The target is a DinB-like domain-containing protein from Chitinophagaceae.

Target sequence: MKQPYNLVYGDFYKHYVSLVQDKSVRKAIKKNTQDFLQLLDDIPASKIDYAYADGKWTIKQLVQHIIDAERVFSYRALRIARYDETHLAGFDENTWAERTDVSARGWKDMIREFRQLRKSNELMIDDFNIEQLNSTGTASNHPVSVAALCYIMAGHVQHHMNILKERYLSKK

Starting minibinder sequence: GFEDLPPEEQAAVRRAMDALYAEYRRRRGRMSADTYAVIFARLSEDFRGAAKEEFYRLVTQVVAEHFRRH

In silico complex, binder last:
């Protein structure tokens, strides 16, 4: 299947992009959203504070990280789609996790937040034309195109879904 | 490749890799692509040409291995 995108991304993001097989960014993100929401619905409430080892995030902290990263990646996609040439900062997920207290957040509210965030981002991405999808900017000191950011959004979630299945949920 | 670099550049790349591993340990292995990109930019700011290309290649291998394991 021929894709119309010029995918530009730093080699460090190759893993995220490689996890996404669809040739359409719109289809890729929608499937990814459905898969992740199904996984979250399957996680027992009794496990949301579980971490598989000392120093690792709990499931709840990991999901908060996914929500935070989604906002960062979609913000980059928005700015680059508007041809904003500002060099966009990276983020330190460890520092953000340390400065976030998820204990007071309701688990169902966190799932609802991700669902609504993806619904909003899917509408934004659906509205991008091919010129906007091929636009390239600078984020975290590497060139990246809007289309690549869409694959990175899906791939980042897929990466963490794989970790949840393999390390948090595999024995219980 | 790396072996083609002058010895002083080889030593500088090794020191940069040591610094990368120190950051990895400090962060308890919690690294994202964004984190590797920020660290790479900082550690490579004085590298040019072939030395920068080889450091980038070595870091790319570390990133690939990291995601295979984590």
């Amino acid at each position: 299947m021929k894709q119309p995108y010029n995918l530009v991304y730093g080699d460090f993001y190759k893993h995220y992009v490689s996890l996404v097989q669809d040739k359409s960014v719109r289809k890729a993100i929608k499937k990814n959203t459905q898969d992740f929401l199904q996984l979250l619905d399957d996680i027992p409430a009794s496990k949301i504070d579980y971490a598989y080892a000392d120093g690792k995030w709990t499931i709840k902290q990991l999901v908060q990280h996914i929500i935070d990263a989604e906002r960062v990646f979609s913000y980059r996609a928005l700015r680059i789609a508007r041809y904003d040439e500002t060099h966009l900062a990276g983020f330190d997920e460890n520092t953000w996790a340390e400065r976030t207290d998820v204990s007071a957040r309701g688990w169902k509210d966190m799932i609802r937040e991700f669902r609504q965030l993806r619904k909003s981002n899917e509408l934004m991405i659906d509205d991008f034309n091919i010129e906007q999808l091929n636009s390239t900017g600078t984020a975290s000191n590497h060139p990246v195109s809007v289309a690549a950011l869409c694959y990175i959004m899906a791939g980042h979630v897929q990466h963490h879904m794989n970790i949840l299945k393999e390390r948090y949920l595999s024995k219980k | 490749g790396f072996e083609d670099l002058p010895p002083e550049e080889q030593a500088a790349v090794r020191r940069a890799m040591d610094a990368l591993y120190a950051e990895y340990r400090r962060r308890r292995g919690r690294m994202s692509a964004d984190t590797y990109a920020v660290i790479f930019a900082r550690l490579s700011e004085d590298f040019r040409g072939a030395a920068k290309e080889e450091f980038y290649r070595l870091v790319t291998q570390v990133v690939a291995e990291h995601f295979r394991r984590h």

Every structure described here, and every gain, loss or lack of change, is a computational estimate rather than a measurement.

## Round 1: V59→L

The edit V59→L, in the binder's third helix, is predicted to be damaging. In the starting design, valine rests against the target's F12. With leucine, the binder has no reliable modelled position on the target, so there are no new contacts to compare.

Leucine is also hydrophobic, but it is one carbon larger and branches farther from the backbone. The space beside F12 may be too snug for that change of shape. The starting design remains the best design so far.

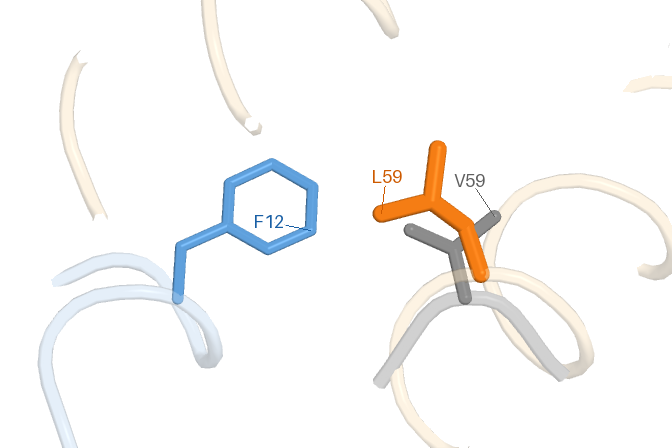
V59→L beside the target's F12, with the old side chain in gray, the new one in orange and the target in blue. Dashes in these pictures mark polar contacts in a single prediction; some don't hold up in repeat predictions, and the text doesn't count them.

## Round 2: V59→W and T60→Q

Together, V59→W and T60→Q make a much poorer predicted binder. These neighbors in the third helix originally touch adjacent target residues, with V59 against F12 and T60 against D11. After the edits, the binding arrangement is uncertain.

Tryptophan brings a large double ring to a position where leucine already fares badly, so crowding is plausible. Glutamine is also longer and more flexible than threonine, however, and the blame cannot be divided. Neither edit is kept.

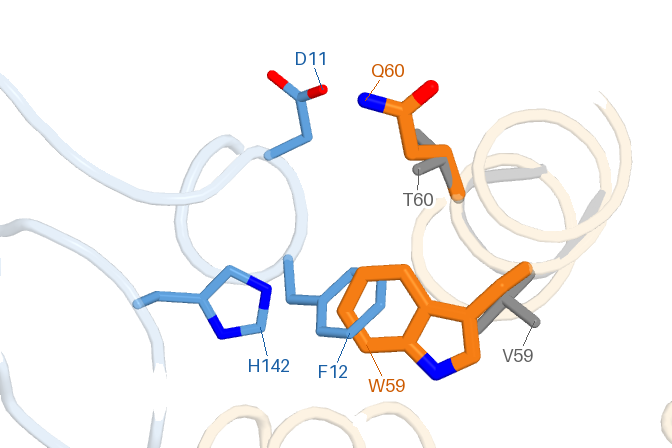
V59→W and T60→Q, laid onto the earlier design's pose, with the target's D11, F12 and H142.

## Round 3: S32→G and Y36→F

The pair S32→G and Y36→F is predicted to be advantageous. Binder S32, in the loop before the second helix, hydrogen bonds to the target's E93 through both its backbone and its side chain. Glycine keeps only the backbone bond. In the second helix, F36 lies against the target's F12 just as tyrosine does. Elsewhere, the backbone of binder R30 loses a hydrogen bond to the target's N94.

The contacts alone do not explain the gain. Glycine may let the loop settle more comfortably, or removing tyrosine's hydroxyl may suit the nonpolar surroundings of F12. Neither edit is tested alone, and both are carried forward in the best design so far.

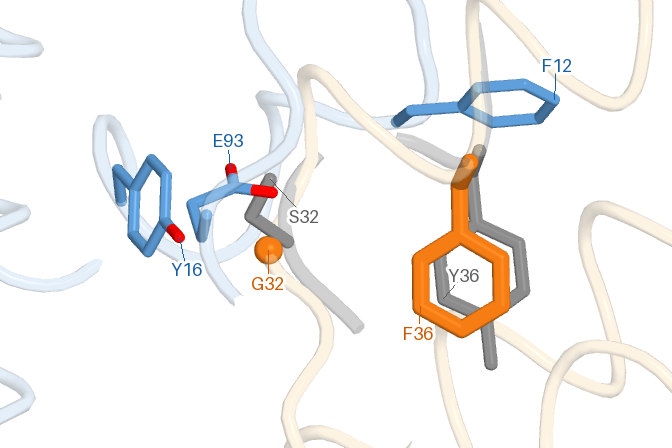
S32→G and Y36→F with the target's F12, Y16 and E93.

## Round 4: D34→E

With D34→E, near the start of the second helix, the design is a better predicted binder. The aspartate forms a salt bridge with the target's R76, hydrogen bonds to Y13 and the backbone of F91, and rests against F91. Glutamate keeps all of this and touches the target's E93. It also restores a hydrogen bond to S140 that the starting design has and the round 3 design lacks.

Nearby, binder R27 gains a hydrogen bond to the target's N94, binder R30 now bonds to N94 through its backbone in place of its side chain, and the backbone of binder T35 bonds to E93. Glutamate carries the same charge on a side chain one carbon longer, which probably helps it reach all its partners at once. The edit joins the best design so far.

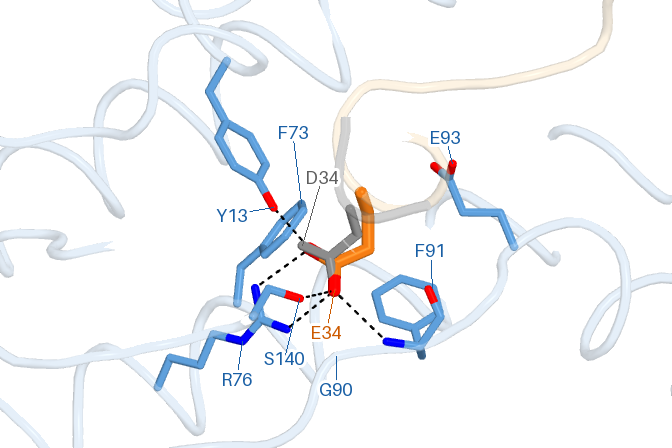
D34→E among the target's Y13, F73, R76, G90, F91, E93 and S140.

## Round 5: S44→A

S44→A, farther along the second helix, is predicted to be highly damaging. The serine has no consistent contact with the target, yet the alanine variant cannot be placed on the target with confidence.

No lost interface contact accounts for this. Alanine generally suits helices, so perhaps the serine hydroxyl has a role within the binder itself, though that is only a guess. S44 stays.

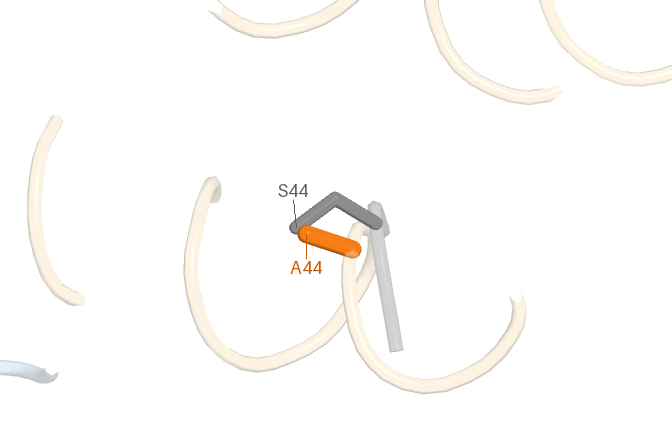
S44→A, with no target residue close enough to be drawn.

## Round 6: R27→K

Making the edit R27→K at the end of the first helix gives a poorer predicted binder. Arginine forms a salt bridge with the target's D92, and both touches and hydrogen bonds to N94. Lysine preserves the salt bridge and the touch but drops the hydrogen bond.

Binder R30 picks up a bond to N94, and binder T60 meets the target's F12. Meanwhile, binder T35 loses its bond to the target's E93 backbone, and binder V38 loses contact with F91. Arginine's broad tip can donate hydrogen bonds to several partners, and lysine's single amino group seems less able to serve both D92 and N94. Arginine is retained.

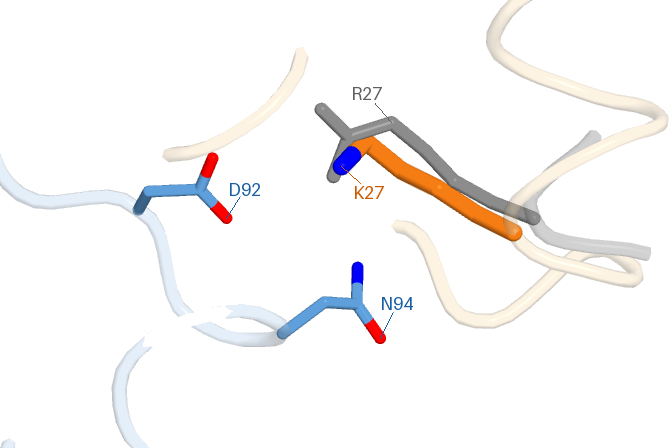
R27→K next to the target's D92 and N94.

## Round 7: F40→Q

The second-helix edit F40→Q is predicted to be very damaging. Phenylalanine sits against the target's F12, and glutamine still touches that ring while adding a hydrogen bond to H142. Farther away, binder R28 loses its salt bridge with the target's D54 and its backbone bond to K56. Binder R30 shifts from the target's W57 toward G55 and K56, and binder T60 gains contact with D11.

A new hydrogen bond does not guarantee a gain. A flexible, polar amide probably covers F12 less well than an aromatic ring does, and the distant changes suggest that the binder sits differently. F40 stays.

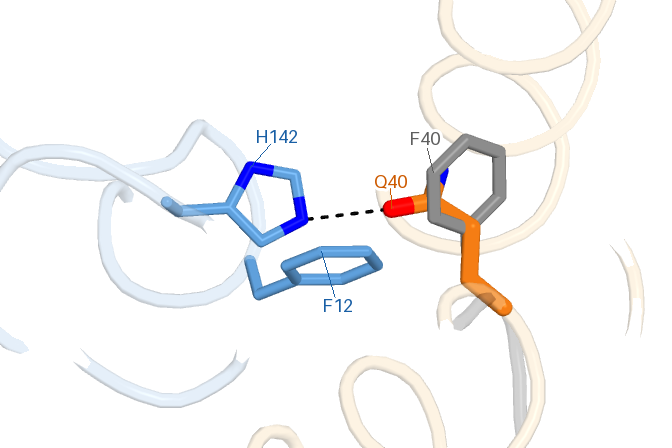
F40→Q with the target's F12 and H142.

## Round 8: V38→S

A poorer predicted binder results from V38→S, also in the second helix. Valine leans on the target's loop residues G90 and F91, whereas serine only grazes those two and S140. Binder T60 gains contact with the target's D11, which does not make up the difference.

Because glycine has no side chain, G90 leaves a stretch of backbone open for valine's methyl groups to cover. Serine is probably too small and polar to do the same job. The edit is dropped.

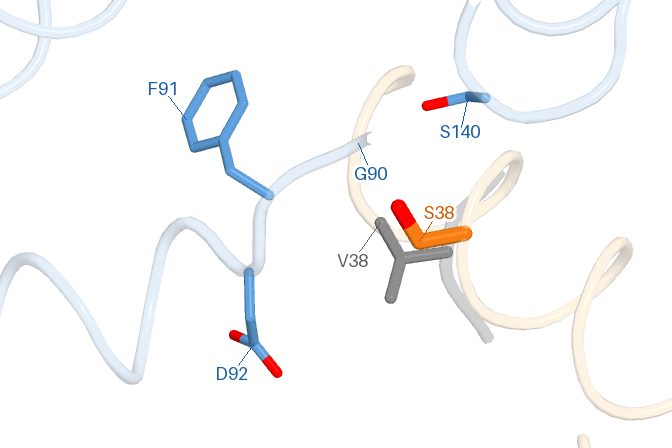
V38→S near the target's G90, F91, D92 and S140.

## Round 9: R27→Q

R27→Q, in the first helix, is predicted to be tolerated, leaving the design about level with the best design so far. Neutral glutamine gives up the salt bridge with the target's D92 but still touches and hydrogen bonds to N94. Binder R30 adds its own bond to N94 and a contact with the target's K56.

Compare round 6, where lysine keeps the charge, loses the N94 bond and fares worse. Together, the two results suggest that hydrogen bonding to N94 matters more here than pairing with D92. With no clear gain from glutamine, R27 remains.

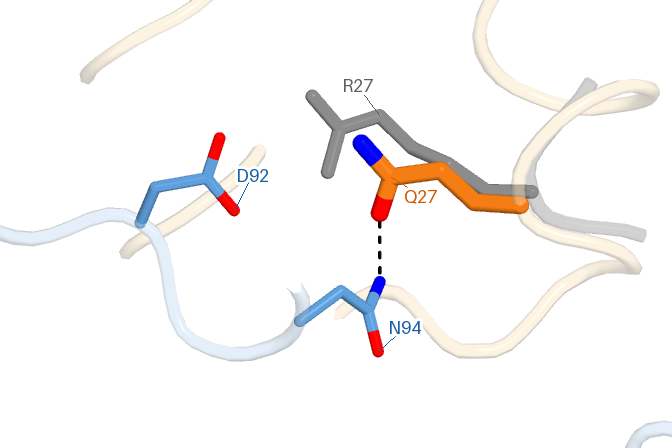
R27→Q beside the target's D92 and N94.

## Round 10: V59→Q

The design with V59→Q in the third helix is a far poorer predicted binder. Valine's nonpolar contact with the target's F12 gives way to a complex too uncertain to interpret.

Glutamine is both longer and more polar than valine. Leucine, glutamine and tryptophan (the last alongside another edit) all exceed valine in size, so limited room fits all three results, and polarity may add to the cost here. V59 stays.

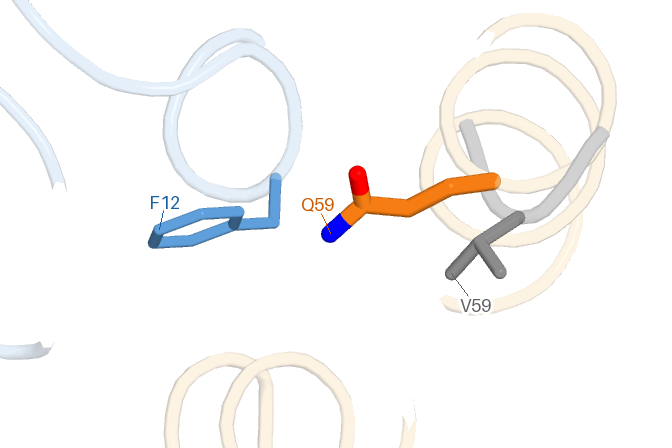
V59→Q next to the target's F12.

## Round 11: A37→L and H70→Q

Combining A37→L with H70→Q is predicted to be severely damaging. Binder A37, in the second helix, sits directly against the target's F12. Binder H70, the final residue of the chain, only brushes the target's H159, I163 and R167. The variant has no dependable modelled fit to the target.

An alanine in direct contact often marks a place where two surfaces come very close, so leucine may simply not fit. That is the more obvious suspect, but the pair does not isolate it, and round 5 shows that residues with little target contact can matter. Both edits are discarded.

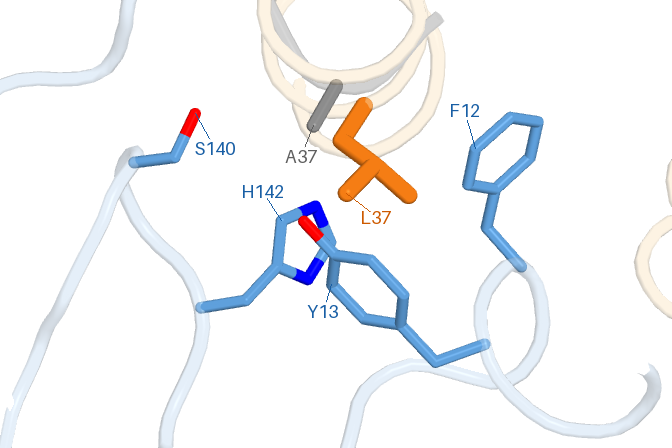
A37→L with the target's F12, Y13, S140 and H142.

## Round 12: R27→P and A41→Q

R27→P and A41→Q together yield a much poorer predicted binder. Before the edits, R27 in the first helix engages the target's D92 and N94, while A41 in the second helix rests on N141. Afterward, it is unclear where the binder sits.

Proline cannot supply arginine's side-chain bonds, and it lacks the backbone NH that helps hold a helix together. Glutamine, for its part, may be too long for the gap beside N141. Either could be responsible, and neither is carried forward.

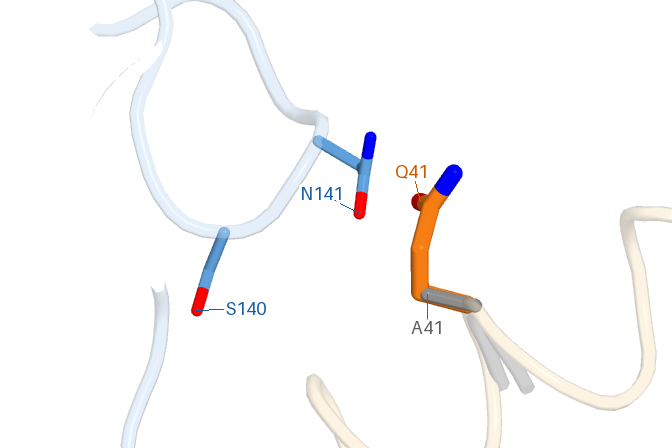
A41→Q, laid onto the earlier design's pose, with the target's S140 and N141.

## Round 13: F67→I

Near the end of the third helix, F67→I is predicted to be strongly damaging. Phenylalanine spans three of the target's helical residues, H15, Y16 and H159. Isoleucine reaches only H15, although the backbone of binder H70 gains a hydrogen bond to H159.

All three target side chains are rings, and a broad, flat phenyl group appears well suited to bridging them. Isoleucine is similarly hydrophobic but shorter and branched, which suggests that shape and reach count here. F67 is retained.

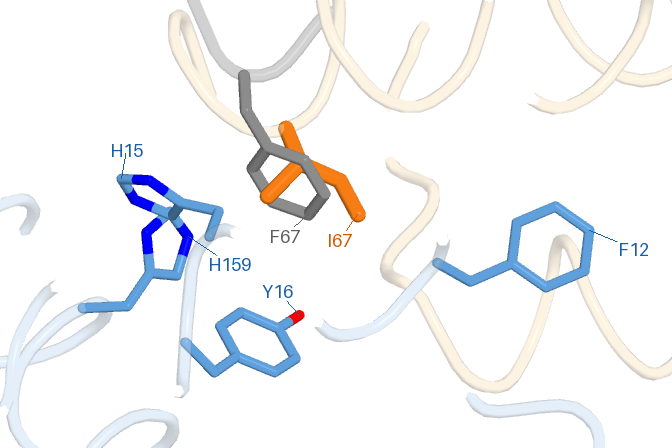
F67→I among the target's F12, H15, Y16 and H159.

## Round 14: A41→S

The edit A41→S, in the second helix, is predicted to be advantageous. Serine keeps alanine's contact with the target's N141 and adds a hydrogen bond to it. Elsewhere, binder F40 meets the target's H142 and binder T60 meets D11. Binder R30 gains contact with the target's K56, while binder R28 loses its backbone bond to that residue.

Serine adds just a hydroxyl, which likely gives asparagine's amide a partner without disturbing a close fit. Round 8 makes a useful contrast, since serine there replaces a larger nonpolar group and loses contact. S41 becomes part of the best design so far.

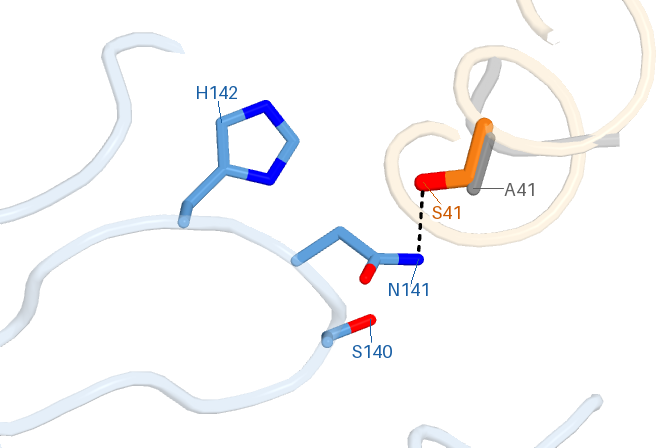
A41→S with the target's S140, N141 and H142.

## Round 15: E34→A and F67→L

With E34→A and F67→L, the design becomes a far poorer predicted binder. In the second helix, alanine removes the carboxylate that links the target's Y13, R76, F91 and S140. In the third, leucine replaces the ring that lies against the target's H15, Y16 and H159. No trustworthy binding arrangement emerges.

Rounds 4 and 13 show that both positions are sensitive, so both edits may contribute, but their shares are unknown. Neither is kept.

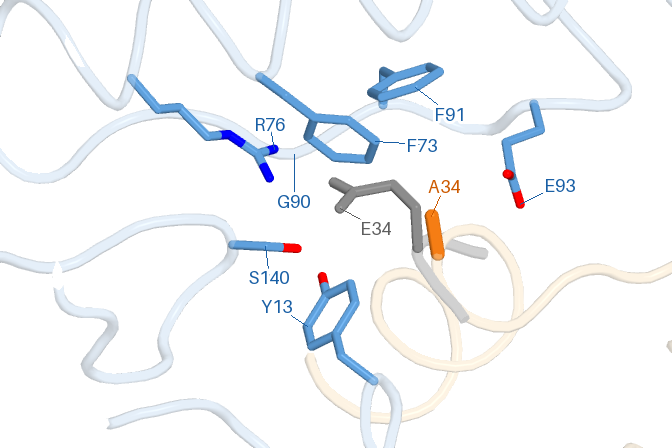
E34→A, laid onto the earlier design's pose, with the target's Y13, F73, R76, G90, F91, E93 and S140.

## Round 16: M31→F and F67→H

The pair M31→F and F67→H is predicted to be highly damaging. Binder position 31, in the loop before the second helix, stays at the fringe of the interface: methionine skims the target's N94, and phenylalanine skims E93. In the third helix, histidine keeps contact with the target's H15 but loses Y16 and H159. Binder T35 also loses its bond to the target's E93 backbone.

Histidine loses the same partners as isoleucine, suggesting that a smaller, more polar ring cannot stand in for phenylalanine. A cost from M31→F cannot be ruled out, and both edits are dropped.

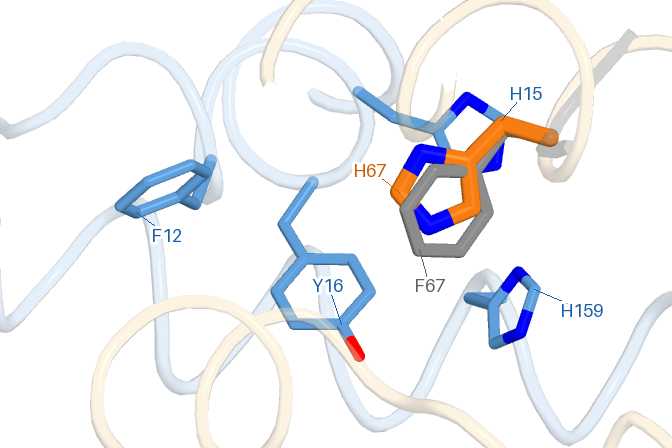
F67→H with the target's F12, H15, Y16 and H159.

## The final design

The best design overall comes from round 14 and carries S32→G, D34→E, Y36→F and A41→S. It is a far better predicted binder than the starting design, and its interface is modelled with confidence.

Final sequence: GFEDLPPEEQAAVRRAMDALYAEYRRRRGRMGAETFAVIFSRLSEDFRGAAKEEFYRLVTQVVAEHFRRH

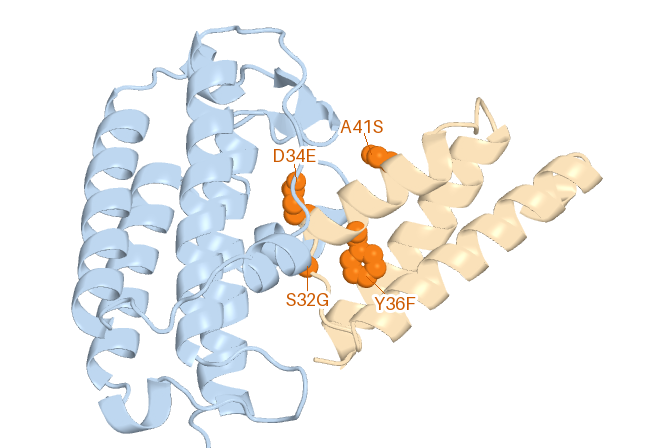
The whole final complex, with the target in pale blue, the binder in pale orange and the side chains that differ from the start as orange spheres.

## What this target wants

The predictions favor a close, largely nonpolar enclosure around the target's F12, built from binder A33, F36, A37, F40, Y56, T60 and V63, with Y56 also hydrogen bonding to the target's D11. They favor phenylalanine at binder position 40, and again at 67, where it bridges the target's H15, Y16 and H159. Valine is preferred at 59, and at 38 against the target's G90 and F91.

For polar contacts, the predictions favor glutamate at binder position 34 to reach the target's R76, Y13, S140 and F91 backbone, and serine at 41 to bond with N141. Position 27 does best with a side chain that hydrogen bonds to the target's N94, either arginine or glutamine. Binder R28, R30, G32 and T35 complete this region with bonds to the target's D54, G55, N94 and E93, although G32, like F36, is supported only as part of a pair.

The predictions argue against larger side chains at binder position 59 and possibly 37, polar replacements at 38 and 40, smaller ones at 67, and lysine at 27. They also favor leaving S44 alone, even though it has no steady contact with the target.